# Designing a minibinder against a C4-type zinc ribbon protein

How can a small helical protein cover a surface where exposed hydrophobic side chains lie among charged ones? Burying the former is generally favorable, while burying the latter costs hydration unless they find polar partners. The C4-type zinc ribbon domain-containing protein from Gemmatimonadota poses this problem across helices, loops and strands. All structures and binding effects here are computed, not measured.

Target: MHPQLALLLELQDLRTQYRELETEPRAEEVEEEHFNIDISQAKEDLAEKIADLEEALEPPVRRRYRRVAKSMNRVVAPVINGVCYGCFVSIPTAAARDQDPNEELQSCENCGRFIYILR

Starting binder, 67 residues: DEEEEIIRLLFEFKEIFKEKVRAKKTKKDKIDAYITFRQFMIEAEIFAAAGSKREIYELGEEFLKKI

Predicted structure:
């Protein structure tokens, strides 16, 4: 797997977690009681992890990441059976046939998101 | 049947990870484990949507080593 793709995947997961804690605080407050965790602290820790990973991106990748992130919640989309799950359009997968297609940093030709090819 | 097996597998991993989060001794370790658990959930739901039971199992085993 391309090292920058690995960073982008982690970024996407952390961004999703952060957004869920912001948009559904009552459900997360119930989990706070069950797990005995401080949700405000968890949000702060997520923000720090996100900032650190953003700084670890190579400058060209970070510029593209920020452009996508400004307009879309999901900056990395899985590709499953040739379909980008960011925009739900079929995209060509033949270009990544002979080795792990995730050894190259690729983007969806339709929506511009980074892609992670699962099969 | 196959969808039901995926749902059961996800439920079993969820319960295991919840117990591991609760067992952490410090607030820092609980938060780190909670974030790891949420990461598993996000990725596992992608595989579940694809009907990929084996990948869910492999993902769960890998995350058990991390948490």
């Amino acid at each position: 797997m391309h090292p920058q793709l690995a960073l982008l995947l982690e970024l996407q997961d952390l961004r999703t977690q952060y957004r869920e804690l912001e948009t559904e605080p009552r459900a997360e407050e119930v989990e706070e009681e069950h797990f005995n965790i401080d949700i405000s602290q968890a949000k702060e820790d997520l923000a720090e992890k996100i900032a650190d990973l953003e700084e670890a991106l190579e400058p060209p990748v970070r510029r593209r990441y920020r452009r996508v992130a400004k307009s879309m919640n999901r900056v990395v989309a899985p590709v499953i059976n040739g379909v980008c799950y960011g925009c739900f359009v079929s995209i060509p997968t033949a270009a990544a046939r002979d080795q792990d297609p995730n050894e190259e940093l690729q983007s969806c030709e339709n929506c511009g998101r980074f892609i992670y090819i699962l099969r | 049947d196959e969808e039901e097996e995926i749902i059961r597998l996800l439920f079993e991993f969820k319960e295991i990870f919840k117990e591991k989060v609760r067992a952490k001794k410090t607030k820092k370790d609980k938060i780190d484990a909670y974030i790891t658990f949420r990461q598993f959930m996000i990725e596992a739901e992608i595989f579940a949507a694809a009907g990929s039971k084996r990948e869910i199992y492999e993902l769960g085993e890998e995350f058990l080593k991390k948490i």

Each variant mutates the parent sequence, meaning the best binder so far, at two positions.

1. K18I and R38T replace Lys18, which rests on target Phe35, and Arg38, which touches target Gln17 and forms salt bridges with Glu20 and Glu28. The variant is a poorer predicted binder. The model cannot place it reliably, so its contacts are unknown, though threonine could not preserve those salt bridges.

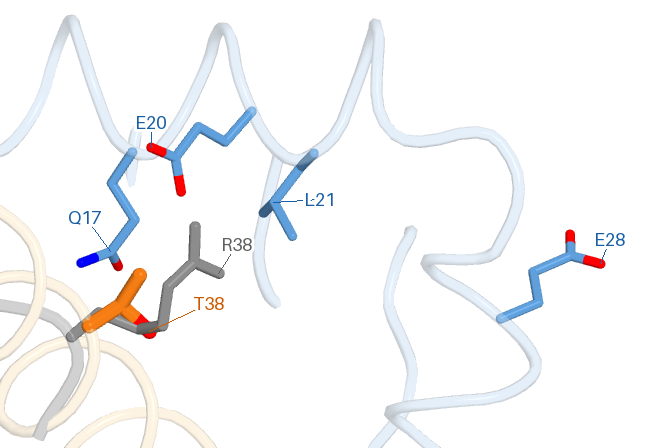
R38T near target Gln17, Glu20, Leu21 and Glu28, with the old side chain gray, the new one orange and target residues blue. These views use one predicted model apiece and draw its polar contacts as dashes; the discussion ignores those that don't recur across predictions.

2. Y34G and I42V shrink two side chains on helix 2. Tyr34 hydrogen-bonds to target Glu28 and Glu31 and lies against Phe35 and Ile37, while Ile42 meets target Asp13, Thr16 and Gln17. Computed binding goes down sharply. No dependable pose emerges, but glycine removes a whole ring and may also destabilize the helix.

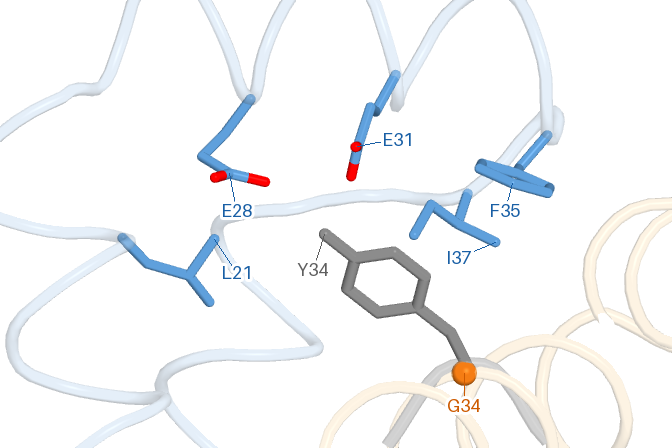
Y34G, laid onto the parent's pose, near target Glu28, Glu31, Phe35 and Ile37.

3. K27M and E43H alter Lys27, which has no lasting target contact, and Glu43, which sits near the like charge of target Asp13. The predicted effect is positive, and both mutations enter the parent sequence. Met27 packs against target Ile37 and Asp38, and His43 hydrogen-bonds to Asp13. Added packing, relieved repulsion or both could be responsible.

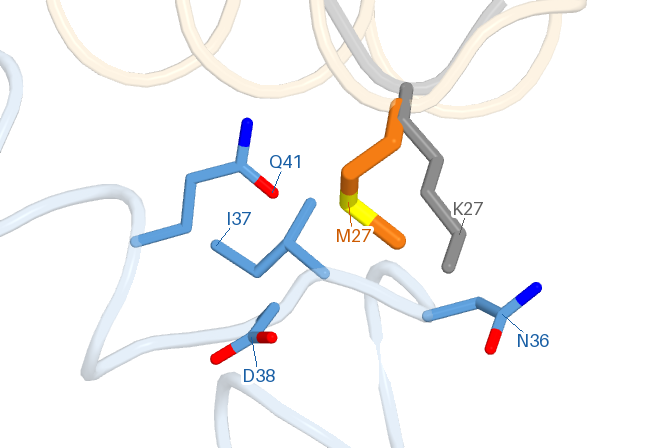
K27M beside target Asn36, Ile37, Asp38 and Gln41.

4. I35V and R38K are conservative. Ile35 touches target Leu46 and Lys49, and Arg38 contacts target Gln17 and pairs with Glu20. Computed binding is essentially unchanged, so the parent stays. Val35 keeps target Leu46 but loses Lys49, and Lys38 pairs with target Glu31 instead. Both changes may be tolerated, or their effects may cancel.

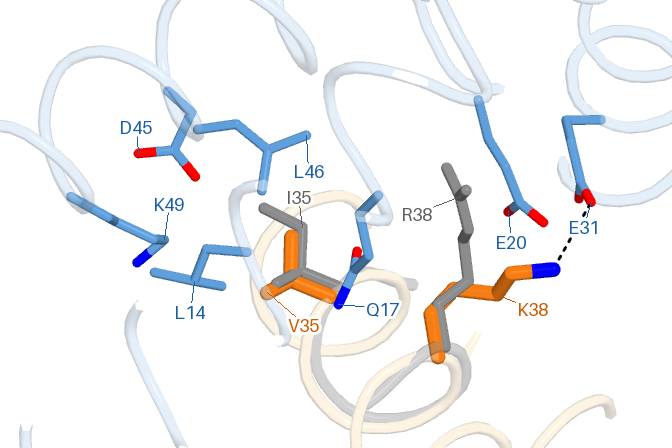
I35V and R38K among target Gln17, Glu20, Glu31, Leu46 and Lys49.

5. M27V and K28H change Met27, which lies on target Ile37 and Asp38, and Lys28, which makes no regular contact. This pair is predicted to impair binding greatly. Neither new residue engages the target, and binder Ala50 loses a backbone hydrogen bond to target Arg119. Valine is probably too short to replace methionine, although His28 may contribute.

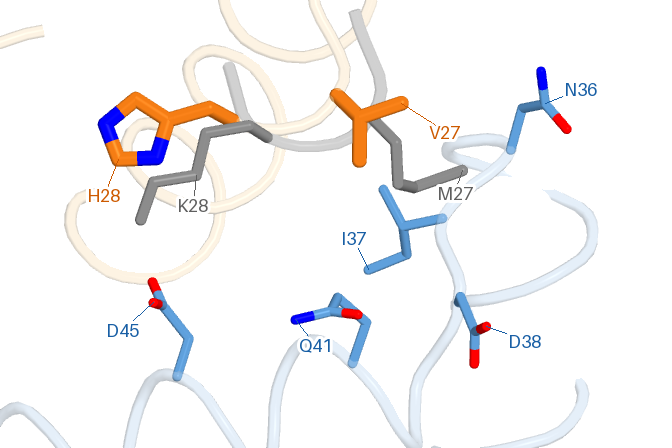
M27V and K28H near target Ile37, Asp38, Gln41 and Asp45.

6. I42F enlarges a residue touching target Asp13 and Thr16, and H43E removes the histidine bonded to Asp13. The variant is about as likely to bind, by the model, and is set aside. Phe42 spreads over target Thr16, Gln17 and Glu20, perhaps offsetting the return of a negative charge beside Asp13.

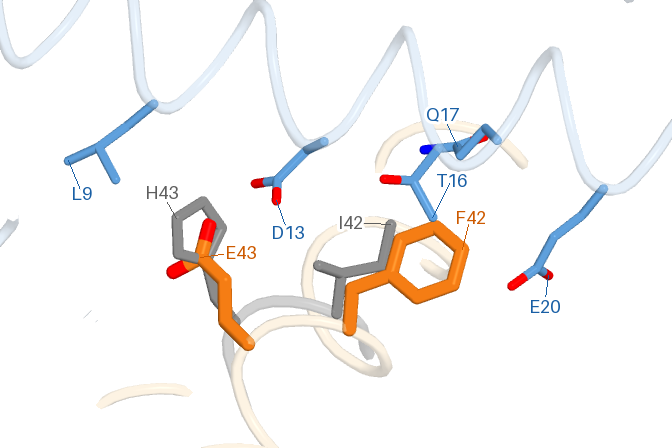
I42F and H43E facing target Asp13, Thr16, Gln17 and Glu20.

7. R38K, at the salt bridge to target Glu20, now comes with F47L, which removes a ring resting on target Leu118. The result is a better predicted binder and the new parent sequence. Lys38 keeps the salt bridge, Leu47 loses contact, and binder Arg22 gains a hydrogen bond to the backbone of target Glu33. These contacts do not clearly explain the gain.

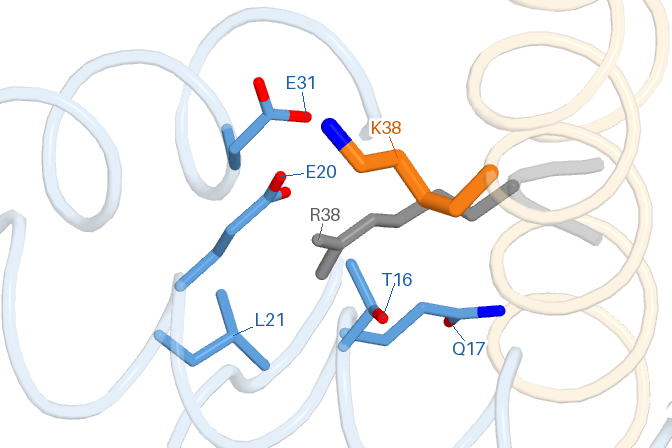
R38K near target Gln17, Glu20 and Glu31.

8. R22E reverses the charge of Arg22, which bonds to the target backbone at Glu33 and His34 and touches Phe35. K38R restores arginine opposite target Gln17 and Glu20. Computed binding goes down. Arg38 keeps the same partners, whereas Glu22 only grazes target His34, so the loss at position 22 is the likelier cause.

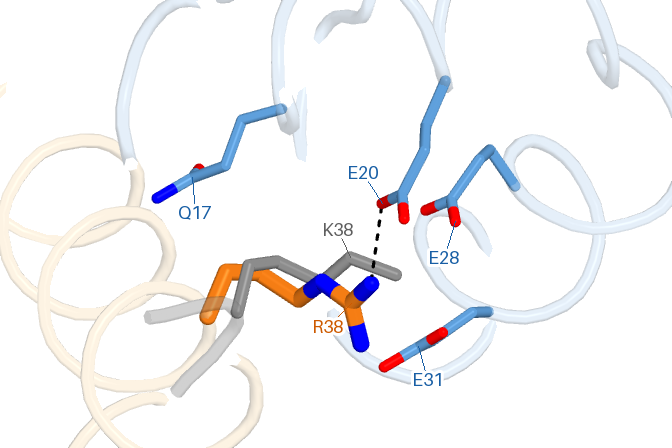
K38R near target Gln17, Glu20, Glu28 and Glu31.

9. A49M and E55H replace Ala49, which has no stable contact, and Glu55, which only brushes target Arg119. Together they are predicted to improve binding, and both are kept. Met49 reaches target Tyr85 and Phe88, and His55 lies on target Leu118. Binder His55 and Arg54 both bond to the backbone of target Arg119. This broader interface plausibly outweighs the loss of binder Lys38's salt bridge to target Glu20.

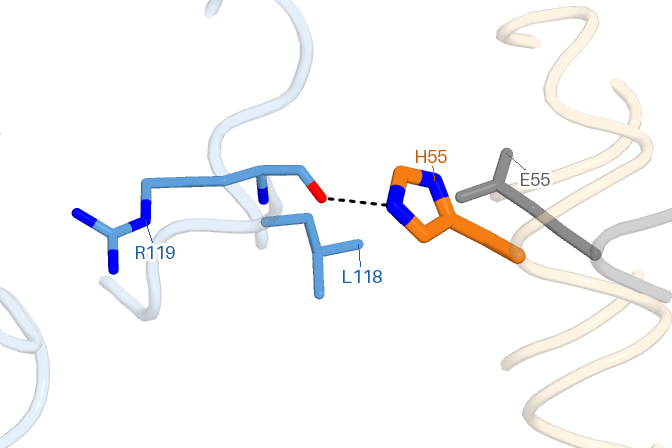
E55H beside target Leu118 and Arg119.

10. R22I and F37I change two residues that touch target Phe35, with Arg22 also hydrogen-bonding to target His34. The predicted effect is negative. Binder Ile22 scarcely reaches either partner, and binder Ile37 makes no steady contact. These short, branched side chains seem to leave the target's ring less covered.

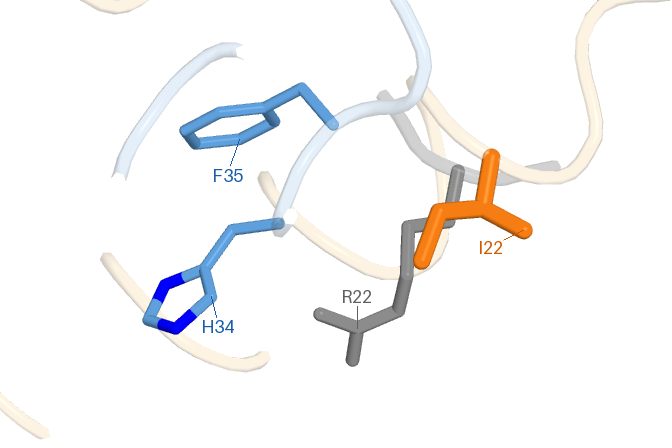
R22I near target His34 and Phe35.

11. Y34F removes the hydroxyl from a ring lying on target Glu31, Phe35 and Ile37. K38R replaces a lysine now paired with target Glu31. The variant is less likely to bind, by the model. Phe34 retains the packing, and Arg38 pairs with target Glu20. Either the missing hydroxyl or the shifted salt bridge might matter.

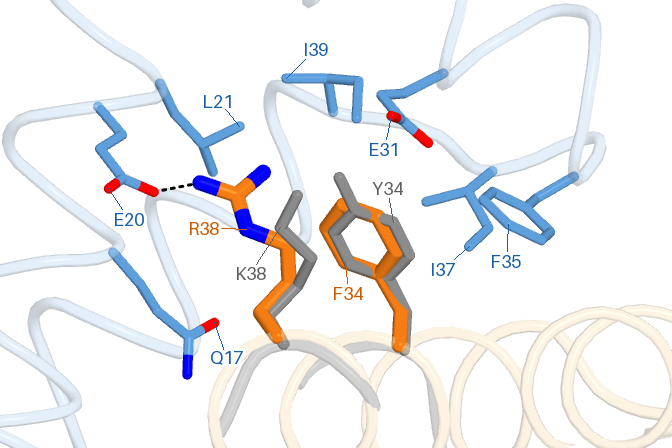
Y34F and K38R among target Glu20, Glu31, Phe35 and Ile37.

12. V21A trims a residue on target Phe35, and I31L reshapes one against target Gln41, Ala42 and Asp45. This is a poorer predicted binder. Ala21 still touches the ring, but Leu31 trades target Asp45 for Ile37, which binder Lys30 no longer contacts. Binder Arg22 also loses its bond to target His34. New salt bridges elsewhere apparently cannot compensate for the altered fit.

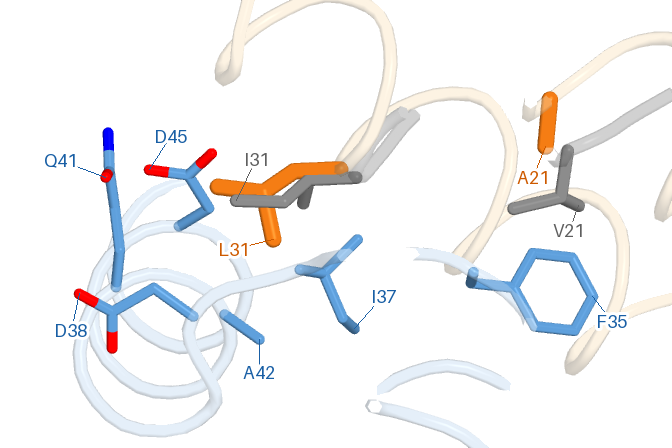
I31L and V21A near target Phe35, Ile37, Gln41, Ala42 and Asp45.

13. R22L replaces the arginine on target His34 and Phe35, and M49F the methionine on target Tyr85 and Phe88. The predicted effect is neutral, and the parent remains. Leu22 keeps only target Phe35, while Phe49 touches both of methionine's partners. Packing may therefore matter more at position 22 than the hydrogen bond, unless Phe49 masks a loss.

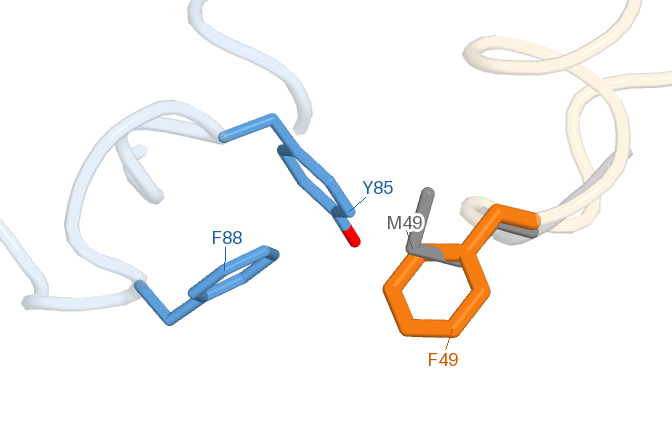
M49F against target Tyr85 and Phe88.

14. Q39K alters Gln39, which touches target Asp13 and Leu14, and F63L alters Phe63, on helix 3 with no steady target contact. Computed binding goes up, making this the parent sequence. Lys39 lies against target Asp13, binder His43 loses its contacts there, and binder Lys30 bonds to the backbone of target Phe35. A positive charge should suit the aspartate, though no salt bridge appears and Leu63 could act indirectly.

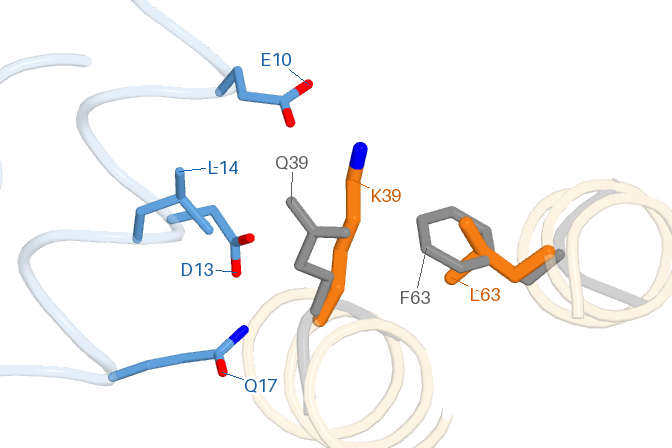
Q39K and F63L, shown with target Glu10, Asp13, Leu14 and Gln17.

15. A50E and R54I replace Ala50, nestled against target Ile80 and Tyr85, and Arg54, bonded to the backbone of target Arg119. The predicted effect is strongly negative. Glu50 hardly touches target Ile80, Ile54 makes no lasting contact, and binder Met49 leaves both its aromatic partners. A carboxylate on this hydrophobic patch, together with the lost hydrogen bond, probably loosens this end of the interface.

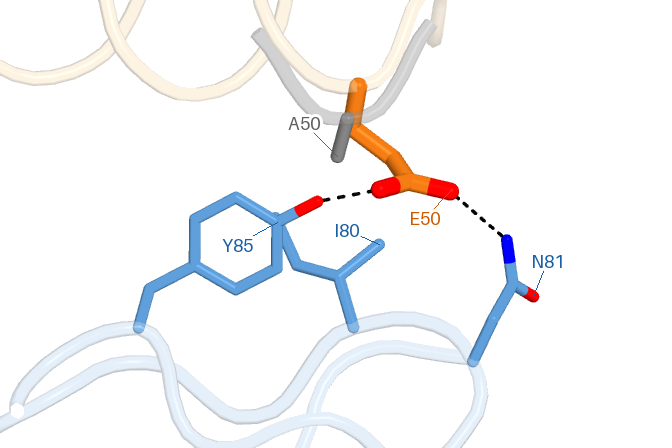
A50E near target Ile80, Asn81 and Tyr85.

16. M27K and K30Y change two residues touching target Ile37. Met27 also meets target Asp38, and Lys30 bonds to the backbone of target Phe35. The variant is far less likely to bind, by the model. Lys27 gives up target Ile37 but forms a salt bridge with Asp38, and Tyr30 covers target Phe35 through Ile37. Binder Met49 loses target Phe88, hinting at a shifted pose, but the contacts hardly explain so large a drop.

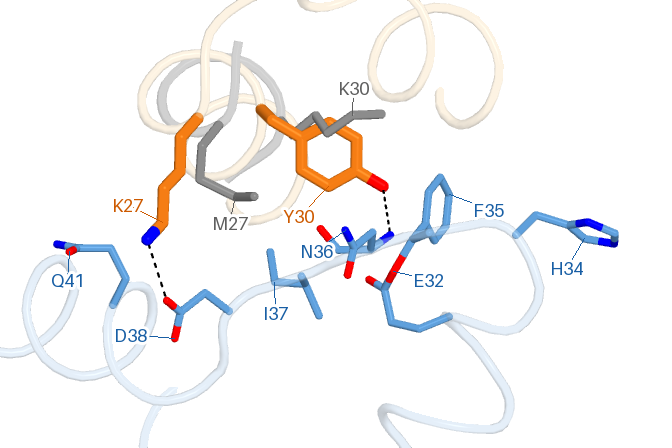
K30Y and M27K along target Phe35, Asn36, Ile37, Asp38 and Gln41.

The best design is variant 14, which carries K27M, R38K, Q39K, E43H, F47L, A49M, E55H and F63L. It is a far better predicted binder than the start, with a confidently modelled interface.

Final binder: DEEEEIIRLLFEFKEIFKEKVRAKKTMKDKIDAYITFKKFMIHAEILAMAGSKRHIYELGEELLKKI

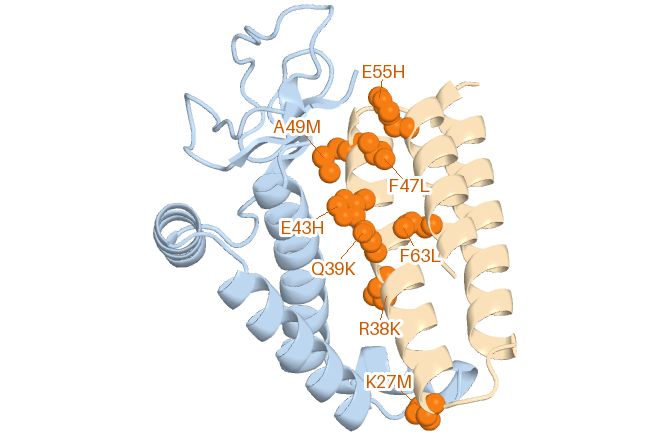
The final complex, with the target pale blue, the binder pale orange and side chains that differ from the start as orange spheres.

Because mutations came in pairs, individual preferences remain inferences. The predictions favor covering two hydrophobic regions. Around target Phe35 and Ile37, they favor binder Val21, a long side chain at 22, Met27, Lys30 and the rings of Tyr34 and Phe37. Beside these, binder Ile31 fits target Gln41, Ala42 and Asp45, and a branched hydrophobic residue at 35 meets target Leu46.

At the other end, the predictions favor methionine or phenylalanine at binder position 49 against target Tyr85 and Phe88, and a small Ala50 against target Ile80. Binder Arg54 and His55 supply hydrogen bonds to the backbone of target Arg119. Between these regions, the acidic target helix bearing Asp13 and Glu20 appears to suit lysines at binder positions 38 and 39.

The model disfavors variants that strip the ring from binder position 34, put valine or lysine in place of Met27, or bring glutamate to 22 or 50. An added salt bridge does not by itself ensure better predicted binding, especially when existing packing is lost.